Mutations in a minibinder against a streptococcal pilin isopeptide linker domain-containing protein

The target is a streptococcal pilin isopeptide linker domain-containing protein from Eubacteriales, or possibly one domain of it.

Target sequence: MQRKTVRCTVLSLALATAAFARYNVTWECTPRLTFSGTTATAGLVVKAQAGASIEADLTLYRLNGSRQIEVASWSESGAVSLAFSDTVSCSRGYDYLLEVDVTVVGDGGSDYITKSASATCN

Starting binder sequence: NSLERLKELGFSEKEVEEFIKELLEKAEKGESVDEELKALAKIAKKSGAPREIMSMFIILVGDYAKKNGFNLDKAFAIAKKIKKFLLQ

Backbone model:
Amino acid sequence: MQRKTVRCTVLSLALATAAFARYNVTWECTPRLTFSGTTATAGLVVKAQAGASIEADLTLYRLNGSRQIEVASWSESGAVSLAFSDTVSCSRGYDYLLEVDVTVVGDGGSDYITKSASATCN
Amino acid sequence: NSLERLKELGFSEKEVEEFIKELLEKAEKGESVDEELKALAKIAKKSGAPREIMSMFIILVGDYAKKNGFNLDKAFAIAKKIKKFLLQ
């Protein structure tokens, strides 16, 4: 219907123009995925402005062809900064993907950041 | 009312802020916001730009909660729920 199409177009345009300022209050958001043997280390560093609150969700996937199979997930929070690291036993011969979703809220504004890191368990 | 406006119309910043205010007030009272967020997720899925809509919504919830003194844990919970419903 024309009204729904017009609304969706206006919404998409408004979001495109508003959402694409770079980070407002975040100075660093760096995921890391490394292997030592079959042990994966999943990590995240977030640094933000003074007074900011940080919440992060991390999901580690094993890649099986086109499918992503969740093998671990974490929910973490911090103030001003967040440094997270944990280990997971993995299987040789697979690629892994760490996806992070980070929300940062401060006096200078808010950020929503999605990033990923990948590695192979050899 | 804010949910119904989002379903039928594009939104202005003021209309979105009123919707967000109502969500945060319900969450602070311990009331469920799942129906509203599921409905928003359905609209976002049909839009052709669901992740952009989700990103903007999460940013707006965070901004409104901070500016108006709402509990940020409630803002983060709303962000987590919309992400979940959108990705289902």

All structures and outcomes here were predicted by computation, and none was checked by experiment.

1. The binder mutations L9→F, M56→A and A77→D left the ranking about level with the starting design. L9 in helix 1 had only grazed target R7, while M56 in helix 4 and A77 in helix 5 had no persistent target contact. None of the replacements gained one. The binder shifted and its K83 lost a salt bridge to target D57, at no evident net cost. The starting design remained the current lead.

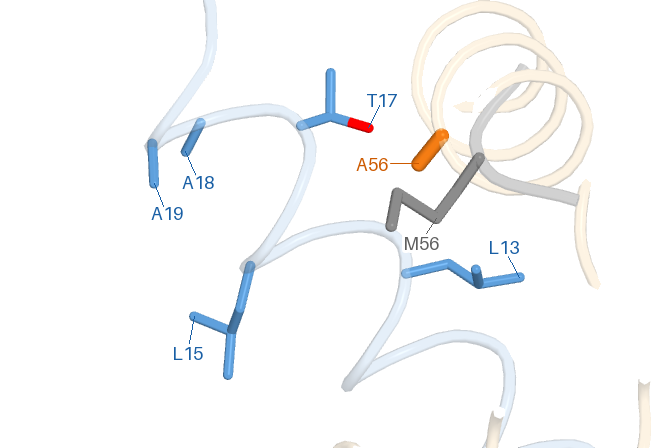
Binder M56→A with target L13, L15, T17, A18 and A19, showing the old side chain in gray, the new one in orange and target residues in blue. Dashes in these pictures mark polar contacts in a single prediction; the text counts only contacts that most of the models share.

2. With I53→L and I59→S, both in helix 4, the mutant ranked far lower. Binder I53 had no lasting contact, but I59 lay against target strand residues S110, D111 and Y112. The mutant could not be placed reliably on the target, so its contacts were unknown. Serine is small and polar, and probably could not cover the surface that isoleucine had.

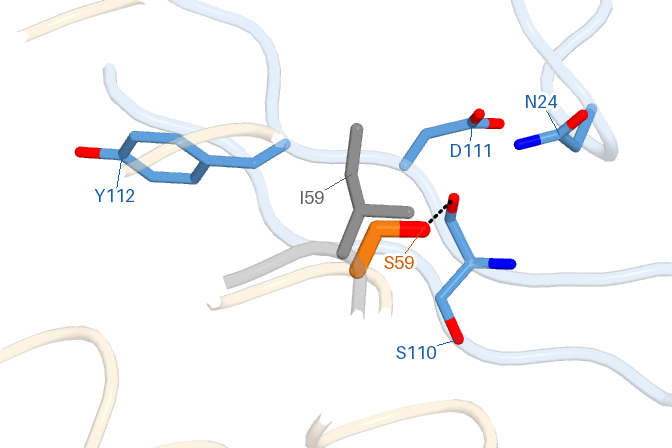
Binder I59→S with target N24, S110, D111 and Y112.

3. Combining S47→F, E52→W and K66→N gave a much lower rank and no dependable binding mode. Of the three, only binder K66 in helix 4 had engaged the target, resting along V105, G106 and D107 and forming a salt bridge with D107. Asparagine lacks both the reach and the charge for that role, although the two new aromatic residues may also have hurt.

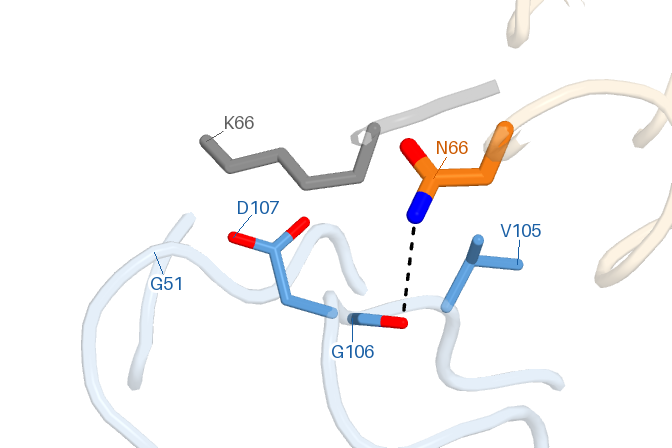
Binder K66→N with target G51, V105, G106 and D107.

4. The mutant carrying M56→N and K66→V also ranked far below the current lead, with its position on the target unresolved. Binder M56 had no regular contact to lose and had been changed without net harm in mutant 1, so suspicion fell on position 66. Valine is hydrophobic like the stem of lysine, but cannot pair with the carboxylate of target D107.

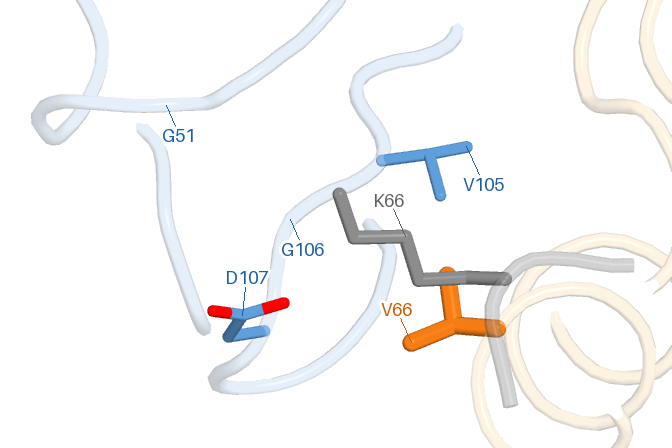
Binder K66→V with target G51, V105, G106 and D107.

5. I53→F, I59→E and F76→Y together ranked far lower and yielded no trustworthy complex. Glutamate at binder position 59 would put a negative charge where isoleucine had touched the acidic target D111. Binder F76 in helix 5 had covered target S53, E55, T103 and V105, where an added hydroxyl might not fit. Either was a plausible cause, as was extra bulk at binder position 53.

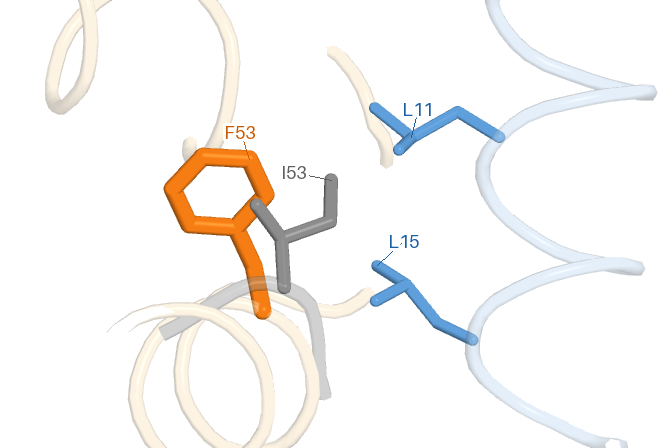
Binder I53→F with target L11 and L15, the mutant overlaid on the earlier pose.

6. A49→S, K66→R and K80→L sent the mutant far down the ranking, and its placement was uncertain. Binder A49, in a loop, had no consistent contact. Arginine kept the charge at position 66, though with a broader tip. Leucine, however, could supply neither the salt bridge to target D57 nor the hydrogen bond to target S75 that K80 had made from helix 5. The result therefore could not be pinned on arginine.

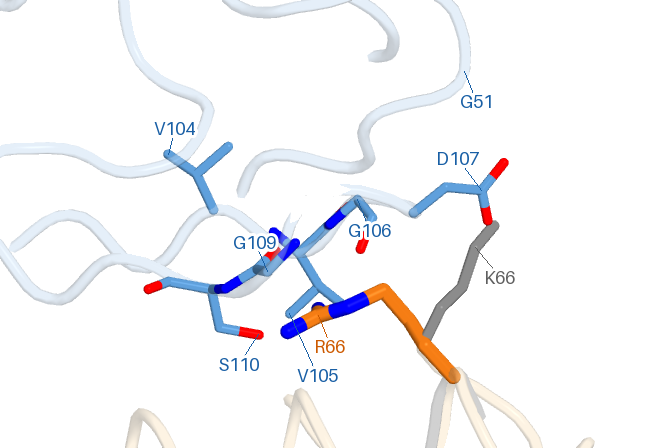
Binder K66→R with target G51, V104 to D107, G109 and S110, the mutant overlaid on the earlier pose.

7. Pairing I59→M with G62→K produced a far lower rank, with no well-defined complex. Binder G62 in helix 4 had just brushed target V105 and S110, so a lysine there may have crowded a spot where the helix ran close to the target. Methionine kept position 59 hydrophobic, but lacked the branched shape that had rested on target S110 to Y112.

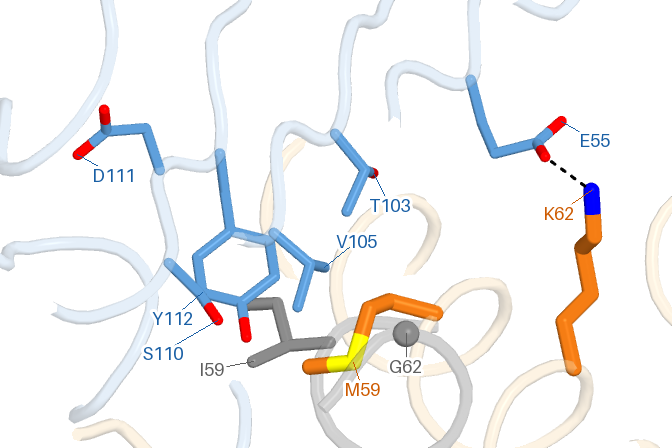
Binder I59→M and G62→K with target E55, T103, V105, S110, D111 and Y112.

8. The S55→I, I58→M and L72→V mutant ranked much lower and found no convincing position. All three binder residues had been in the interface: S55 against target Y112, I58 against T103 and Y112, and L72, from helix 5, against V105. The replacements were all hydrophobic, which suggested that this surface needed particular sizes and shapes as well as nonpolar character.

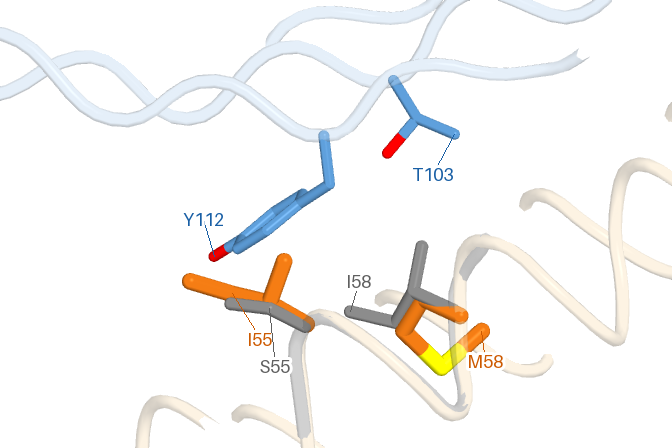
Binder S55→I and I58→M with target T103 and Y112, the mutant overlaid on the earlier pose.

9. A large drop in rank followed I53→K and I58→V. Binder V58 still touched target T103 and Y112, as isoleucine had. The binder moved, however, and made new contacts near the target's N-terminus, with K53 meeting target L15 and A16, and binder V16 meeting target L11. These additions evidently did not compensate. Valine may have filled its space less well, but the contacts alone did not explain the drop.

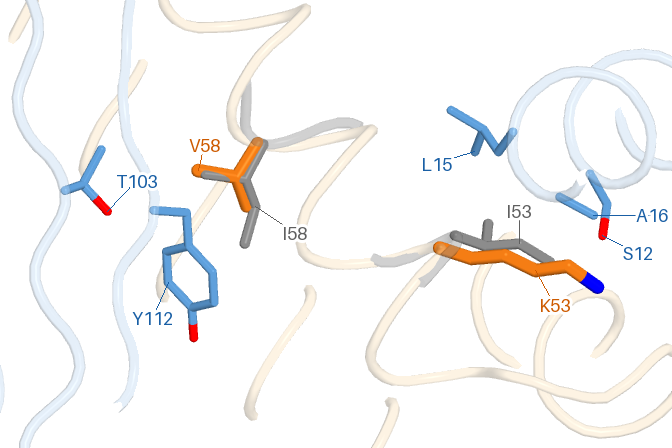
Binder I53→K and I58→V with target S12, L15, A16, T103 and Y112, the old binder overlaid on the new pose.

10. With P50→V and K83→R, the mutant ranked higher and became the current lead. Binder position 50, in helix 4, had no sustained target contact before or after. In helix 5, R83 kept the lysine's salt bridge to target D57 and its packing on D101, while giving up contact with Y112. Arginine's broad charged group may suit two neighboring aspartates, or replacing proline may have helped the binder's own structure. The two effects were not separated.

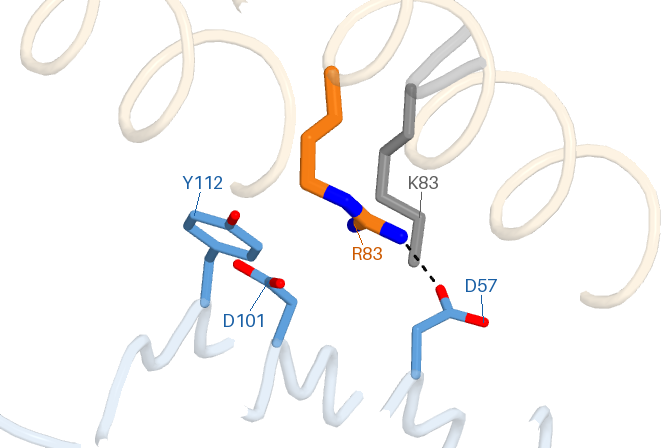
Binder K83→R with target D57, D101 and Y112.

11. Adding L40→V and M54→T to the new lead lowered its rank sharply and left no reliable binding mode. Binder L40 in helix 3 had touched target V10, and M54 in helix 4 had leaned on the ring of target Y112. Both replacements were shorter and branched close to the backbone, so they may have fallen short of those partners while also suiting a helix less well.

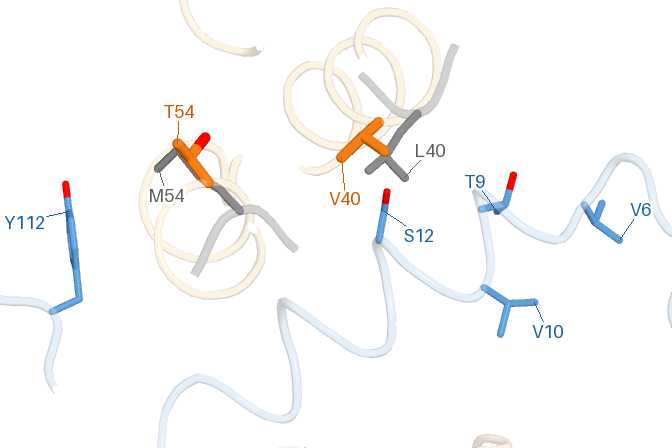
Binder L40→V and M54→T with target V6, T9, V10, S12 and Y112.

12. L6→H with K66→Y ranked far lower. Binder Y66 still lay along target V105, G106 and D107, but a hydrogen bond to D107 replaced the salt bridge. In helix 1, H6 touched target L15 where leucine had touched S12. The binder shifted, and its I59 traded target D111 for Y112. Packing was thus preserved at position 66 while charge was lost, hinting that the charge mattered, though H6 could have shared the blame.

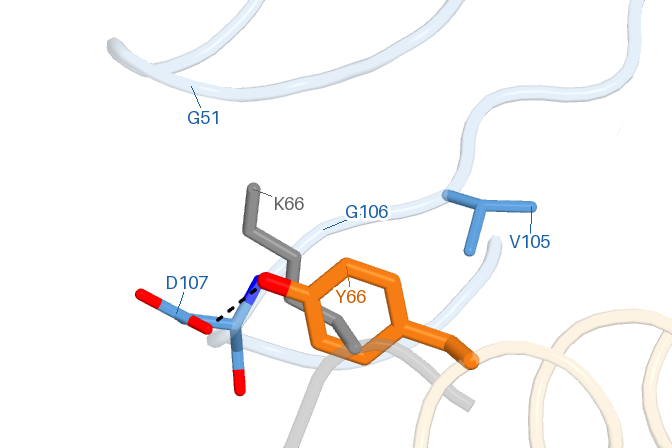
Binder K66→Y with target G51, V105, G106 and D107.

13. The combination of E22→R, K38→E and N71→D ranked higher and took over as the current lead. Binder E22 in helix 2 had only skimmed target M1. None of the new residues, in helix 2, helix 3 and the loop before helix 5, held a target contact. The binder's position shifted, but direct contacts did not account for the gain. Altered charge interactions within the binder were one possibility.

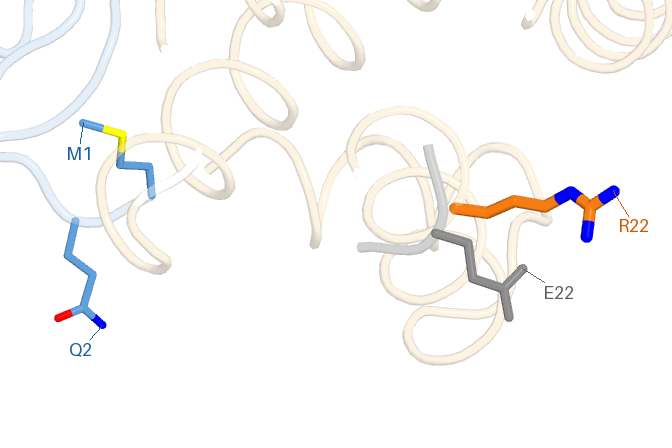
Binder E22→R with target M1 and Q2.

14. The mutant with I58→Y, K66→S and K80→R ranked far beneath that lead and could not be positioned with confidence. In the lead, binder I58 touched target Y112, K66 paired with target D107, and K80 formed salt bridges to target E55 and D57 and a hydrogen bond to S75. Serine removed the charge facing D107, and tyrosine may have been too large for position 58. These changes obscured any effect of arginine at 80.

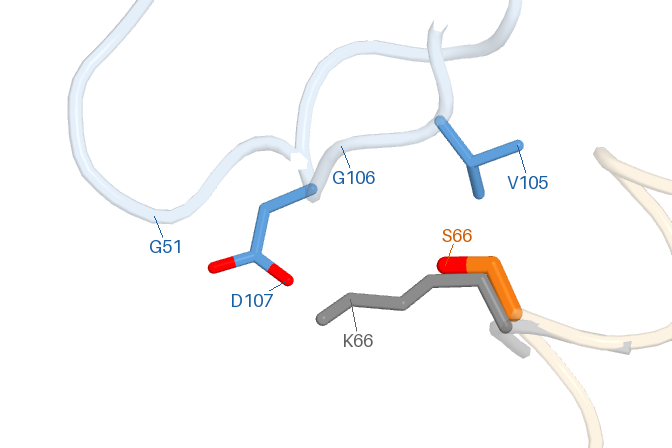
Binder K66→S with target G51, V105, G106 and D107, the mutant overlaid on the earlier pose.

15. Introducing R22→K, A49→K and D73→K gave a higher rank, and this mutant became the current lead. None of these binder positions, in helix 2, a loop and helix 5, had a stable target contact before or after. The pose moved, and binder K80 stopped packing on target D57 while keeping their salt bridge. The contacts did not explain the gain, although added positive charge might have complemented the acidic site from a distance.

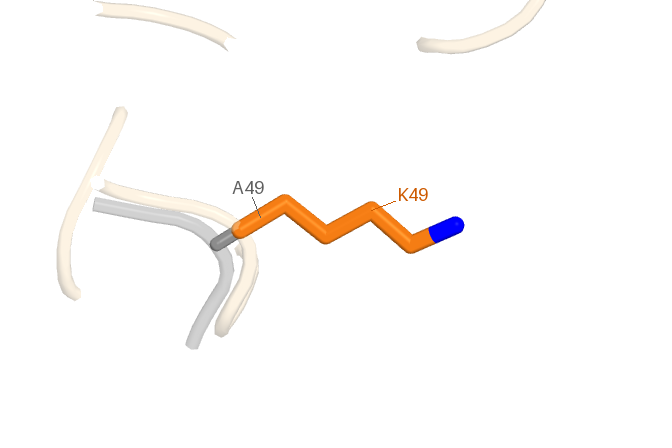
Binder A49→K, with no target residue near enough to be drawn.

16. D63→M, L72→S and F76→W ranked far lower, leaving the complex poorly defined. Binder D63 in helix 4 had made hydrogen bonds with target S110, including its backbone, and a methionine side chain could not reproduce them. Serine removed most of the nonpolar surface that binder L72 had set against target V105. Tryptophan may have overfilled the place of binder F76 on target S53, I54, E55, T103 and V105.

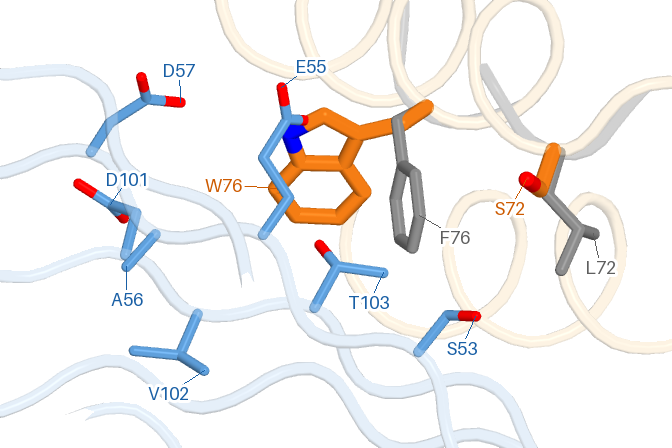
Binder F76→W and L72→S with target S53, E55, A56, D57, D101, V102 and T103, the mutant overlaid on the earlier pose.

17. Rank fell steeply with I59→L, K80→R and R83→T, and no credible pose emerged. By this stage binder R83 formed salt bridges with both target D57 and D101, which the short, neutral threonine could not make. That seemed the likeliest cause. The milder mutations could also have disturbed the fit of binder position 59 on target S110 and D111, or the pairing of binder position 80 with target D57.

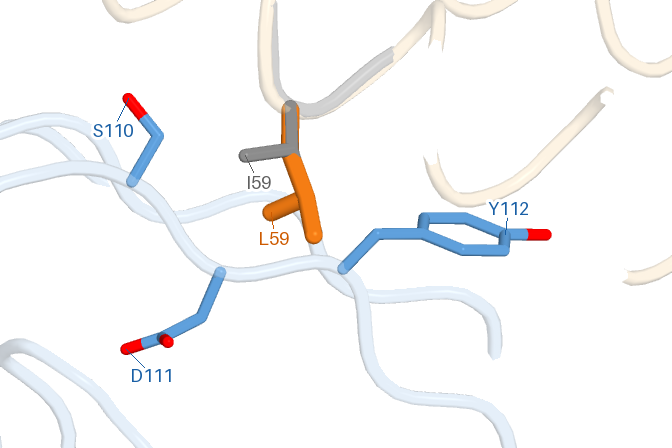
Binder I59→L with target S110, D111 and Y112, the mutant overlaid on the earlier pose.

18. Together, M54→Y, I59→H and K80→N ranked much lower, without a reliable placement. Rigid rings replaced the aliphatic binder side chains that had met target Y112 (from M54) and target S110 and D111 (from I59), and may have fitted poorly. Asparagine also removed the positive charge that binder K80 had offered target D57.

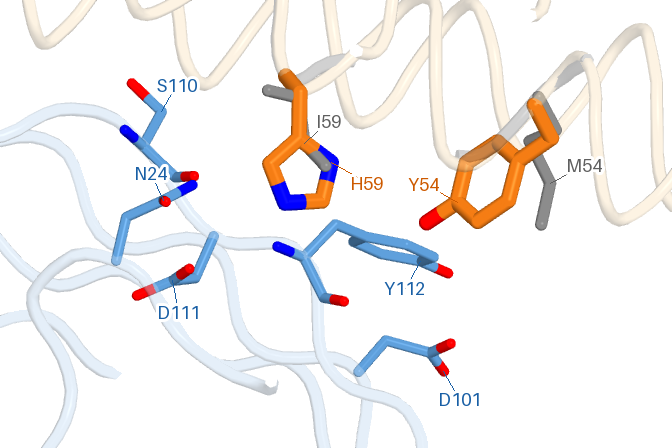
Binder I59→H and M54→Y with target N24, D101, S110, D111 and Y112, the mutant overlaid on the earlier pose.

Mutant 15 was the best design overall, ranking far higher than the start with a confidently predicted interface. It carried E22→K, K38→E, A49→K, P50→V, N71→D, D73→K and K83→R relative to the starting binder.

Final binder sequence: NSLERLKELGFSEKEVEEFIKKLLEKAEKGESVDEELEALAKIAKKSGKVREIMSMFIILVGDYAKKNGFDLKKAFAIAKKIRKFLLQ

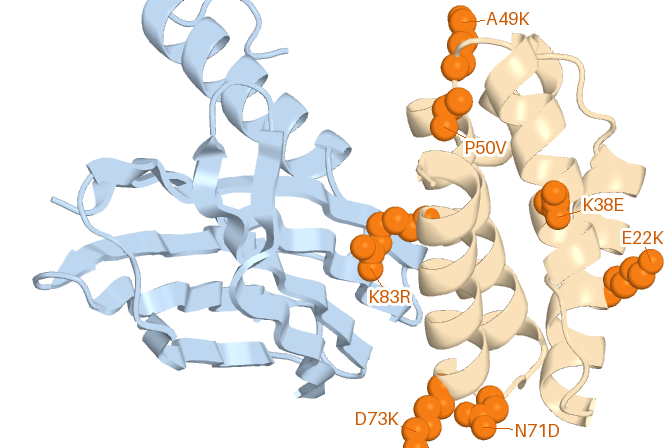
The final complex, with the target in pale blue, the binder in pale orange and side chains that differ from the start as orange spheres.

The predictions favored a binder that laid helices 4 and 5 across the target's strands with closely fitted hydrophobic side chains. Binder M54 and I58 met target Y112, I59 met S110 and D111, L72 met V105, and F76 covered S53 to E55, T103 and V105. Around these, the preferred design used binder D63 to hydrogen-bond with target S110, and long positive side chains to meet the target's aspartates: K66 for D107, K80 for D57, and R83 for D57 and D101.

The predictions argued against removing those charges, adding bulk at binder G62, or reshaping the hydrophobic residues. Every mutant altered at binder position 54, 58, 59, 63, 66, 72, 76 or 80 ranked far lower, even when the substitution was conservative, though each carried other mutations and no single position was isolated. The gains came from mutants that kept these residues and changed positions with little or no target contact, in one case together with lysine to arginine at 83.